Fitting a minibinder to a DUF1643 protein

An arginine, set on a helix directly beside another, is the most distinctive residue of this site on a DUF1643 domain-containing protein from Bacillales. Arginine offers a partner both a charged tip and a long stalk of carbon atoms. The rest of the site consists of further helical residues and nearby loops.

The target sequence is: MKIVSENIKSTAVFSEDQNHEYRYLLTREWDSNKKKATVIMLNPSKATHLKFDTTIMNVHNFIIDYENESYGSYSIVNLFAYRSTDPKLLVNRRQNFEMENDKFLKDAFDNSDIIIIAWGRDFSKVNAITRREINARISNVLEILRAYQNKIYIFWDGKEELINIMPRHPVFLKSYWKLIEYNI

The starting binder, 65 residues long, is: MLVVNVEKDDKSYPYPPSSSVEKILKFLEAARKEFGDNFEYFVNSADEELKEELVKKYKEAVKKS

The predicted pose of the binder on its target:
Amino acid sequence: MKIVSENIKSTAVFSEDQNHEYRYLLTREWDSNKKKATVIMLNPSKATHLKFDTTIMNVHNFIIDYENESYGSYSIVNLFAYRSTDPKLLVNRRQNFEMENDKFLKDAFDNSDIIIIAWGRDFSKVNAITRREINARISNVLEILRAYQNKIYIFWDGKEELINIMPRHPVFLKSYWKLIEYNI
Amino acid sequence: MLVVNVEKDDKSYPYPPSSSVEKILKFLEAARKEFGDNFEYFVNSADEELKEELVKKYKEAVKKS
């Protein structure tokens, strides 16, 4: 019988409103001497510092094993800080809360060894106004990301053609997927 | 960096973000071949000069055809 134990420090930064409707950062760390990854997605869902959702569970398990266990933490940031399981609800976000988001992006990017873009690529199912706001936000965040070009990656399933590849959301991420460099 | 989408009948067709005006013009020309003049396109960029270059060149290409 072999018993193993591990400590994970989990931190989340929420808005100060009654329902914590905005999450700016979610970090999990188990080894401060190892590499740090940041993943940037569209917007937060249900996960908290204690609670997983499917997407965060997929990212967590991927980072744990990646590059011969050479990573010791990950941070989750988003294009929008507004928490929702349905991107159509992004219309309800308030700018005074969203304006706080960029400082968390920049801090996470500065402190990471890699940045994984994972905000998805098909927004046809949201309303047209929100889709245009997503695309405008993407262009602004890509400008921020230019300062970090040598650290930028996306998830790759090992099969998709690399020409014209776009960032995938981690909803279907498997532990055997890879990271590839993403030129912006 | 240019973020470009073609929109037709409530569907959005994204092109991968790119700084290549030439590649994006080919994408827009392919949309015109498929949809004629019956689509919209949207250009987002933090680089206003690159955005203006793309829009200008596309309008010139449409005038020639």

The structures here are computed, and every effect on binding is a judgment drawn from how a structure prediction model rates the interface, with nothing measured. Each variant is made from the template, the best design so far, and all mutations are in the binder.

The first variant changes valine 3 to leucine and asparagine 5 to glycine, both on the first strand. Val3 rests against the target's Ser139, while Asn5 grazes its Asn135. Predicted affinity falls sharply. The model cannot place the binder reliably, so any reason is conjecture, but both replacements favor a strand less than the residues they displace.

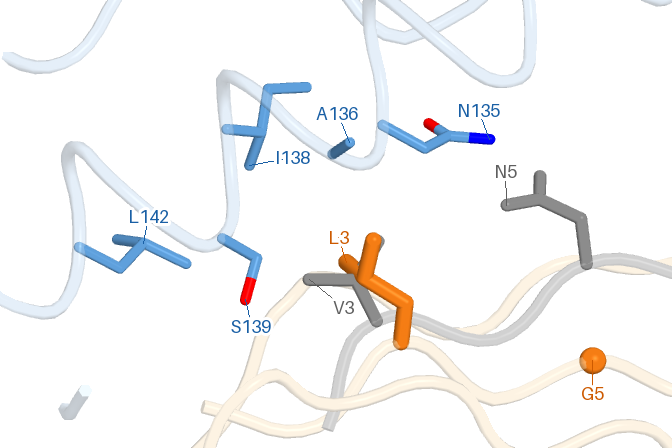
Valine 3 to leucine and asparagine 5 to glycine near target Asn135 and Ser139, with old side chains gray, new ones orange and target residues blue. Only one of the repeated predictions is pictured each time, with dashes for its possible hydrogen bonds; some don't hold up in repeat predictions, and the text doesn't count them.

The next variant combines asparagine 5 to phenylalanine, phenylalanine 42 to glutamate and asparagine 44 to tyrosine. On the binder's third strand, Phe42 lies against target Arg132, and Asn44 against target Asn135 and Ala136. This variant ranks lower. It yields no dependable structure of the complex to show which mutation is responsible.

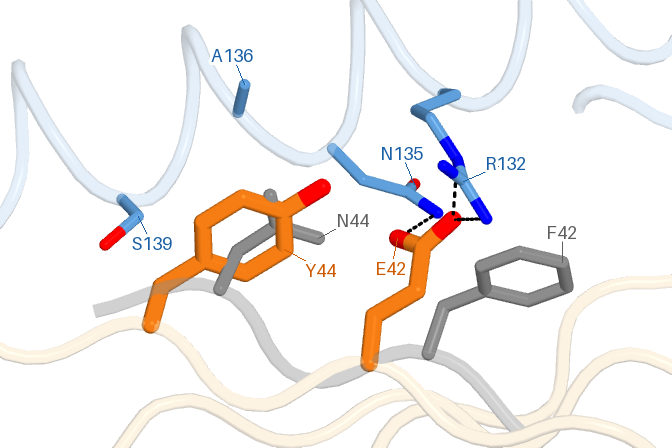
Asparagine 44 to tyrosine and phenylalanine 42 to glutamate, beside target Arg132, Asn135 and Ala136.

Glutamate 7 to aspartate, glutamate 40 to leucine and asparagine 44 to aspartate come together. The binder's Glu7 forms salt bridges with target Arg131 and Arg132, and its Glu40 also pairs with Arg132. The set is predicted to be severely damaging. The binder's position becomes uncertain, possibly because shortening one acid and removing the other leaves the arginines with nothing in exchange.

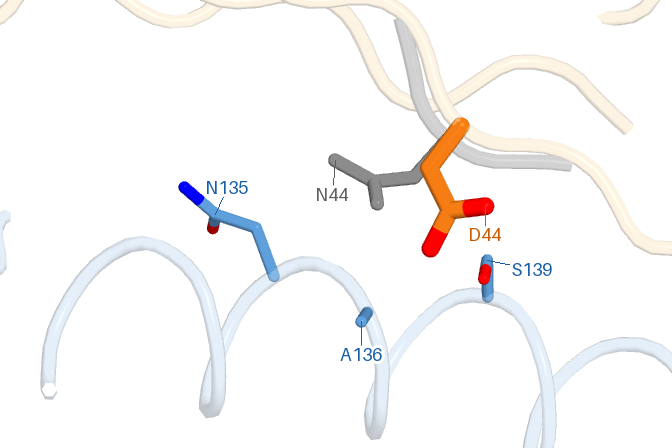
Asparagine 44 to aspartate, overlaid on the template's pose near target Asn135, Ala136 and Ser139.

Another variant joins valine 3 to histidine, glutamate 7 to aspartate and serine 12 to aspartate. Ser12, on the second strand, makes a backbone hydrogen bond with target Ser124 and leans on target Arg131. By the model, this design is much less likely to bind. No reliable pose emerges, and an extra acid near the arginines does not appear to offset the other changes.

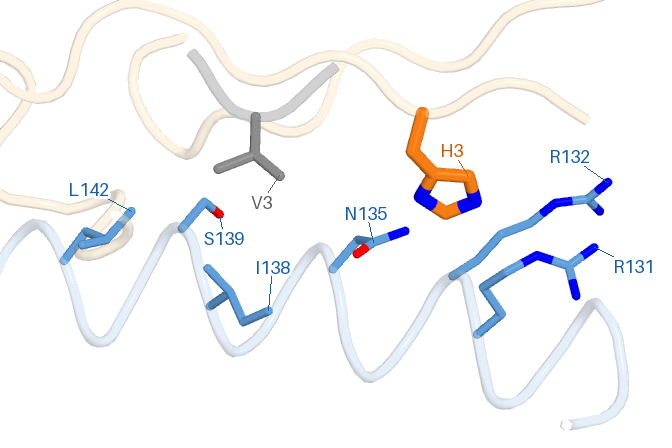
Valine 3 to histidine, overlaid on the template's pose near target Asn135, Ile138, Ser139 and Leu142.

Asparagine 5 to phenylalanine is now paired with proline 16 to tyrosine. Pro16 sits in a binder loop against target Asn164 and Met166. The pair is predicted to diminish binding. The new contacts are uncertain, though proline's rigid ring may help hold this loop in shape.

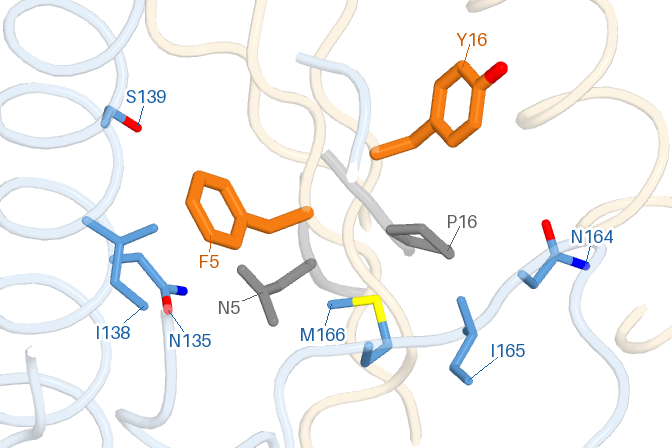
Proline 16 to tyrosine and asparagine 5 to phenylalanine, with target Asn135, Asn164 and Met166.

The following variant changes tyrosine 15 to tryptophan, glutamate 40 to leucine and phenylalanine 42 to leucine. Tyr15 brushes target Asn164 and Met166 from the loop, and the other two meet target Arg132. It ranks far lower, without a settled pose. Leucine cannot replace the salt bridge of Glu40, which may contribute.

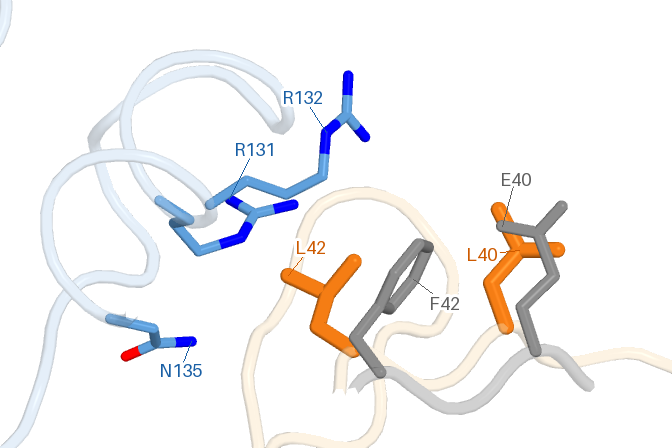
Phenylalanine 42 to leucine and glutamate 40 to leucine, beside target Arg131, Arg132 and Asn135.

Next come aspartate 9 to glycine and serine 12 to tyrosine. Asp9 lies in a loop with no lasting target contact, whereas Ser12 meets target Ser124 and Arg131. Predicted affinity rises, and this variant becomes the template. Tyr12 loses the backbone hydrogen bond but lies against target Phe123, Ser124 and Arg131 and hydrogen bonds to Asn135. A ring with a polar tip seems well suited to spanning the target's loop and helix, although the glycine may also help.

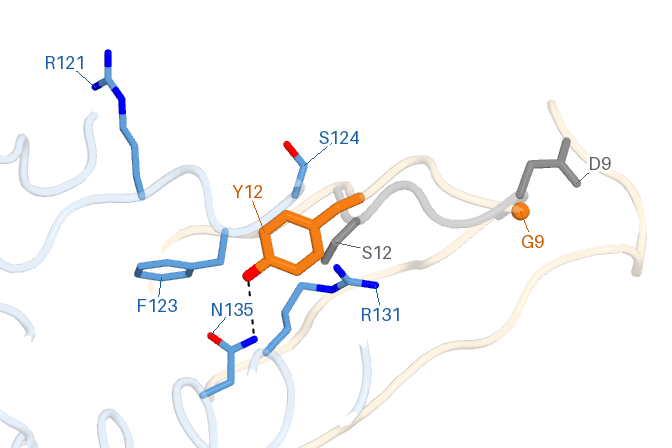
Serine 12 to tyrosine and aspartate 9 to glycine, with target Phe123, Ser124, Arg131 and Asn135.

The new template receives asparagine 5 to tyrosine, glutamate 7 to glutamine and asparagine 44 to phenylalanine. Both asparagines adjoin target Asn135, and Glu7 pairs with the two arginines. The combination is predicted to diminish binding greatly. Glutamine cannot form salt bridges, but with no trustworthy pose the cause stays open.

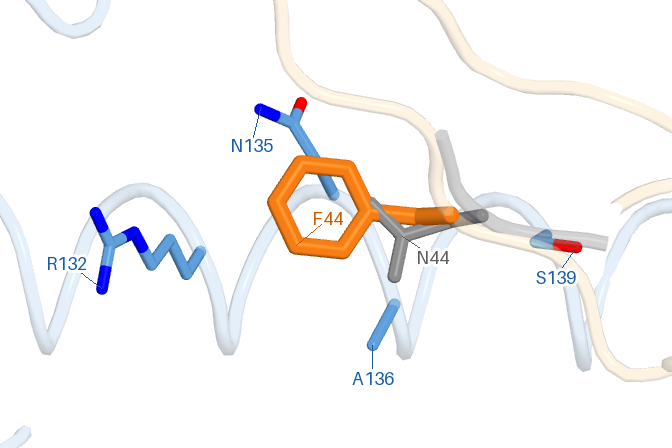
Asparagine 44 to phenylalanine, near target Arg132, Asn135, Ala136 and Ser139.

Tyrosine 15 to phenylalanine, phenylalanine 42 to serine and alanine 46 to arginine follow. Tyr15 skims the target's Met166 loop, Phe42 contacts its Arg132, and Ala46, in a binder loop, touches its Glu143. Predicted affinity falls steeply. An arginine might be expected to pair with Glu143, but the model offers no firm arrangement supporting that idea.

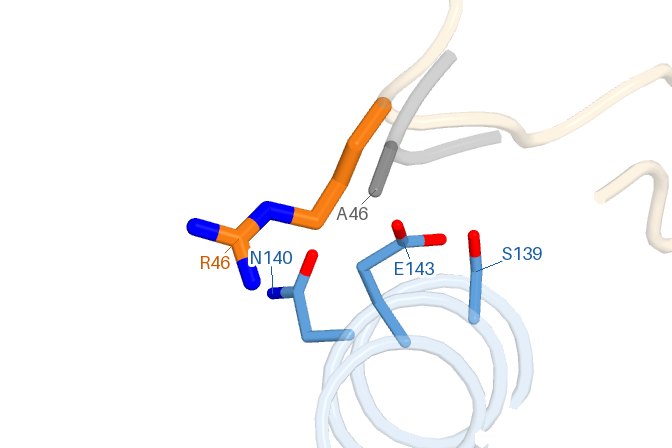
Alanine 46 to arginine, beside target Ser139, Asn140 and Glu143.

A further variant carries asparagine 5 to phenylalanine, glutamate 7 to methionine and proline 16 to serine. The old residues face the target's Asn135, its arginine pair and its Met166 loop, respectively. The model finds this design far less likely to bind and cannot position it securely. A looser loop and the loss of a polar group at position 7 are both plausible causes.

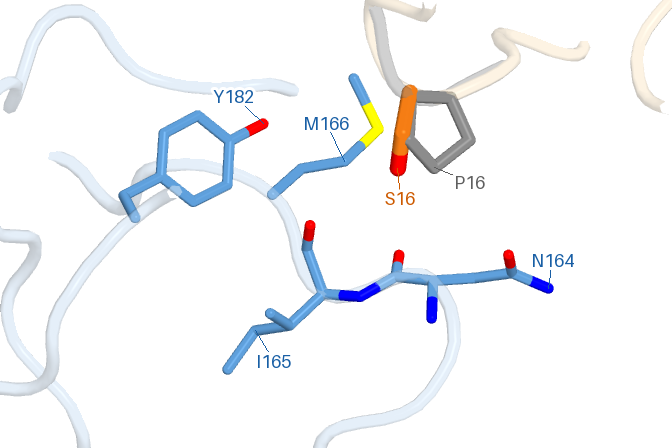
Proline 16 to serine, overlaid on the template's pose near target Asn164, Met166 and Tyr182.

Asparagine 5 to tyrosine and asparagine 44 to phenylalanine are then combined with glutamate 29 to methionine. The asparagines lie by target Asn135, while Glu29, on the binder's first helix, has no consistent target contact. The variant ranks far higher and becomes the template. Tyr5 lies along target Arg131, Arg132 and Asn135 and hydrogen bonds to the backbone of Arg132, while Phe44 covers target Arg132, Asn135 and Ala136. The binder's Tyr12 reaches target Asp122 but loses its hydrogen bond, and the binder's Glu7 and Glu40 lose their salt bridges to Arg132.

Aromatic packing over the helix probably outweighs those losses. Yet the same rings fare poorly on the same template when accompanied by Gln7 in place of Met29, so their effect appears to depend on context.

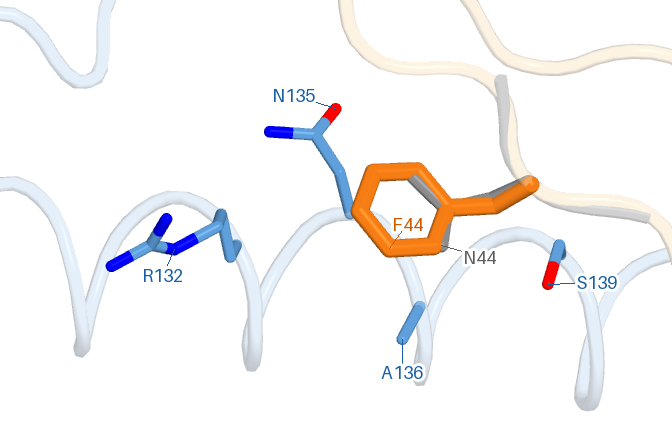
Asparagine 44 to phenylalanine, with target Arg132, Asn135, Ala136 and Ser139.

The next mutations are valine 3 to isoleucine, tyrosine 12 to methionine and phenylalanine 42 to isoleucine. Val3 now touches target Asn135 and Ser139, Tyr12 spans target Asp122 through Ser124 and Arg131, and Phe42 remains on target Arg132. Together they are predicted to be highly damaging. No clear pose results, but flexible methionine may be a poor substitute for a broad, flat ring.

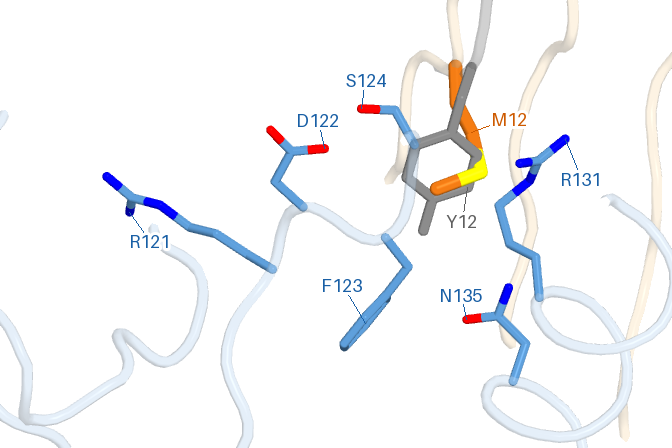
Tyrosine 12 to methionine, near target Asp122, Phe123, Ser124 and Arg131.

Tyrosine 12 to methionine is also combined with glutamate 7 to isoleucine and phenylalanine 42 to leucine. In this template, Glu7 forms a salt bridge with target Arg131 alone. Predicted affinity drops a long way, and the binder's placement is unresolved. Suspicion again falls on losing Tyr12, though neither variant isolates it.

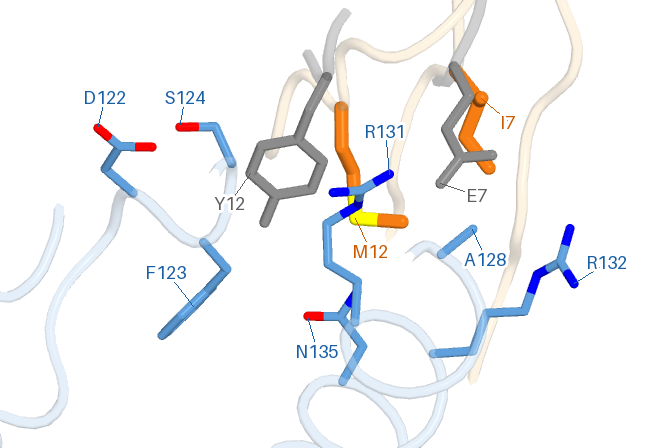
Tyrosine 12 to methionine and glutamate 7 to isoleucine, with target Phe123, Ser124, Ala128 and Arg131.

Another variant changes tyrosine 5 to phenylalanine, tyrosine 12 to aspartate and serine 45 to threonine. Both tyrosines contact target Arg131, and the loop residue Ser45 just reaches target Ser139. It ranks much lower, with no reliable contacts to inspect. Position 5 loses only a hydroxyl, whereas position 12 trades its ring for a charge near target Asp122, which seems the costlier change.

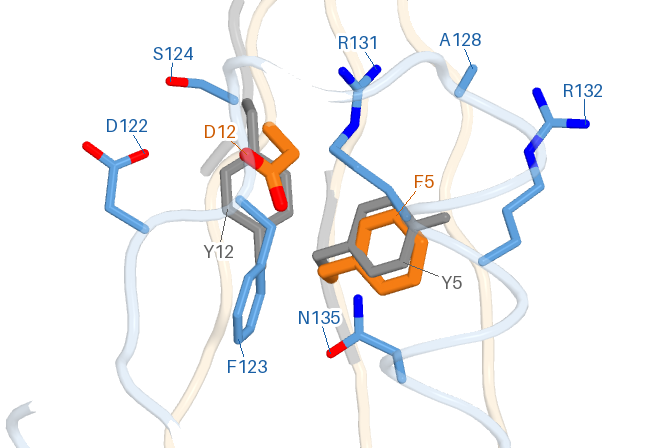
Tyrosine 12 to aspartate and tyrosine 5 to phenylalanine, with target Asp122, Arg131, Arg132 and Asn135.

Glutamate 7 to glutamine is next joined by valine 21 to isoleucine and phenylalanine 42 to glycine. Glu7 pairs with target Arg131, Phe42 rests on target Arg132, and Val21, in the first helix, makes no sustained target contact. These mutations are predicted to boost binding greatly, and all are kept. Gln7 nestles against target Ser124 and Arg131, hydrogen bonding to the arginine and to the serine's backbone, while Gly42 scarcely reaches Arg132. The binder's Val3 gains target Ile138, its Tyr12 gains target Arg121 and recovers the bond to Asn135, and its Tyr5 loses the backbone bond.

An amide both donates and accepts hydrogen bonds, which may suit this spot, and removing the ring at 42 may let the binder settle differently. Neither can take sole credit, particularly since Gln7 and other replacements of Phe42 also occur in lower-ranked variants.

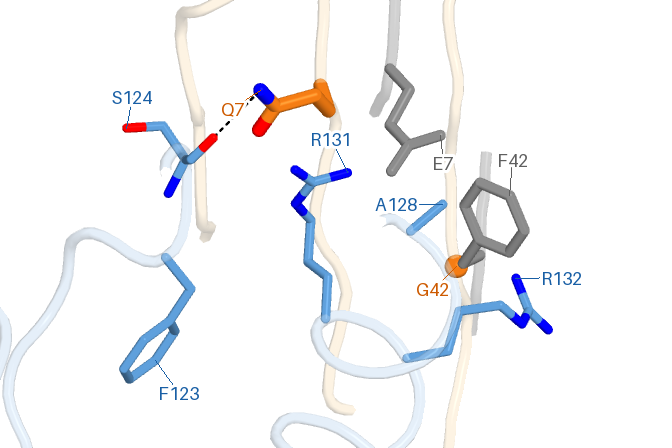
Glutamate 7 to glutamine and phenylalanine 42 to glycine, with target Ser124, Arg131 and Arg132.

This last variant is the best overall and ranks far above the start. It carries Tyr5, Gln7, Gly9, Tyr12, Ile21, Met29, Gly42 and Phe44, and its interface is modelled with confidence.

Its sequence is: MLVVYVQKGDKYYPYPPSSSIEKILKFLMAARKEFGDNFEYGVFSADEELKEELVKKYKEAVKKS

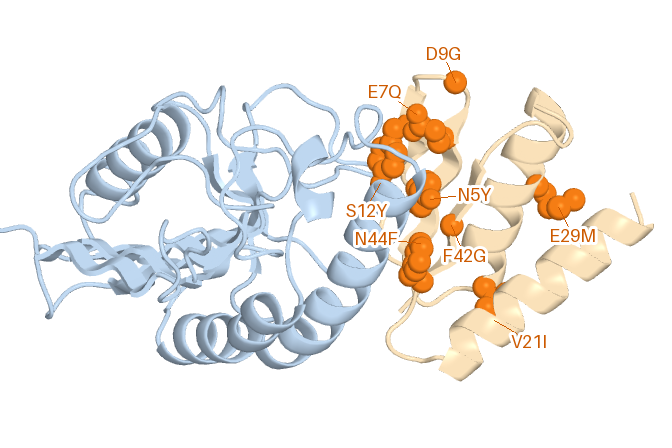
The whole final complex, with the target pale blue, the binder pale orange and side chains that differ from the start as orange spheres.

For this target, the predictions favor aromatic side chains around the helical residues Arg131, Arg132 and Asn135: tyrosine at binder position 5, phenylalanine at 44, and a tyrosine at 12 that also reaches the target loop from Arg121 to Ser124. Position 7 appears to suit a long polar side chain, with glutamine favored once the rings are present and in company with Ile21 and Gly42. The best design retains Glu40, now paired with target Arg131, and a nonpolar rim of Met1, Val3, Pro14, Pro16, Pro17 and Ala46 against the target's Ser139, Leu142, Glu143 and Met166.

The predictions disfavor combinations that strip the ring from position 12, put aspartate or a nonpolar residue at 7, or replace Val3, Pro16 or Glu40. Because every mutation is assessed alongside others, these preferences apply most securely to the combinations described.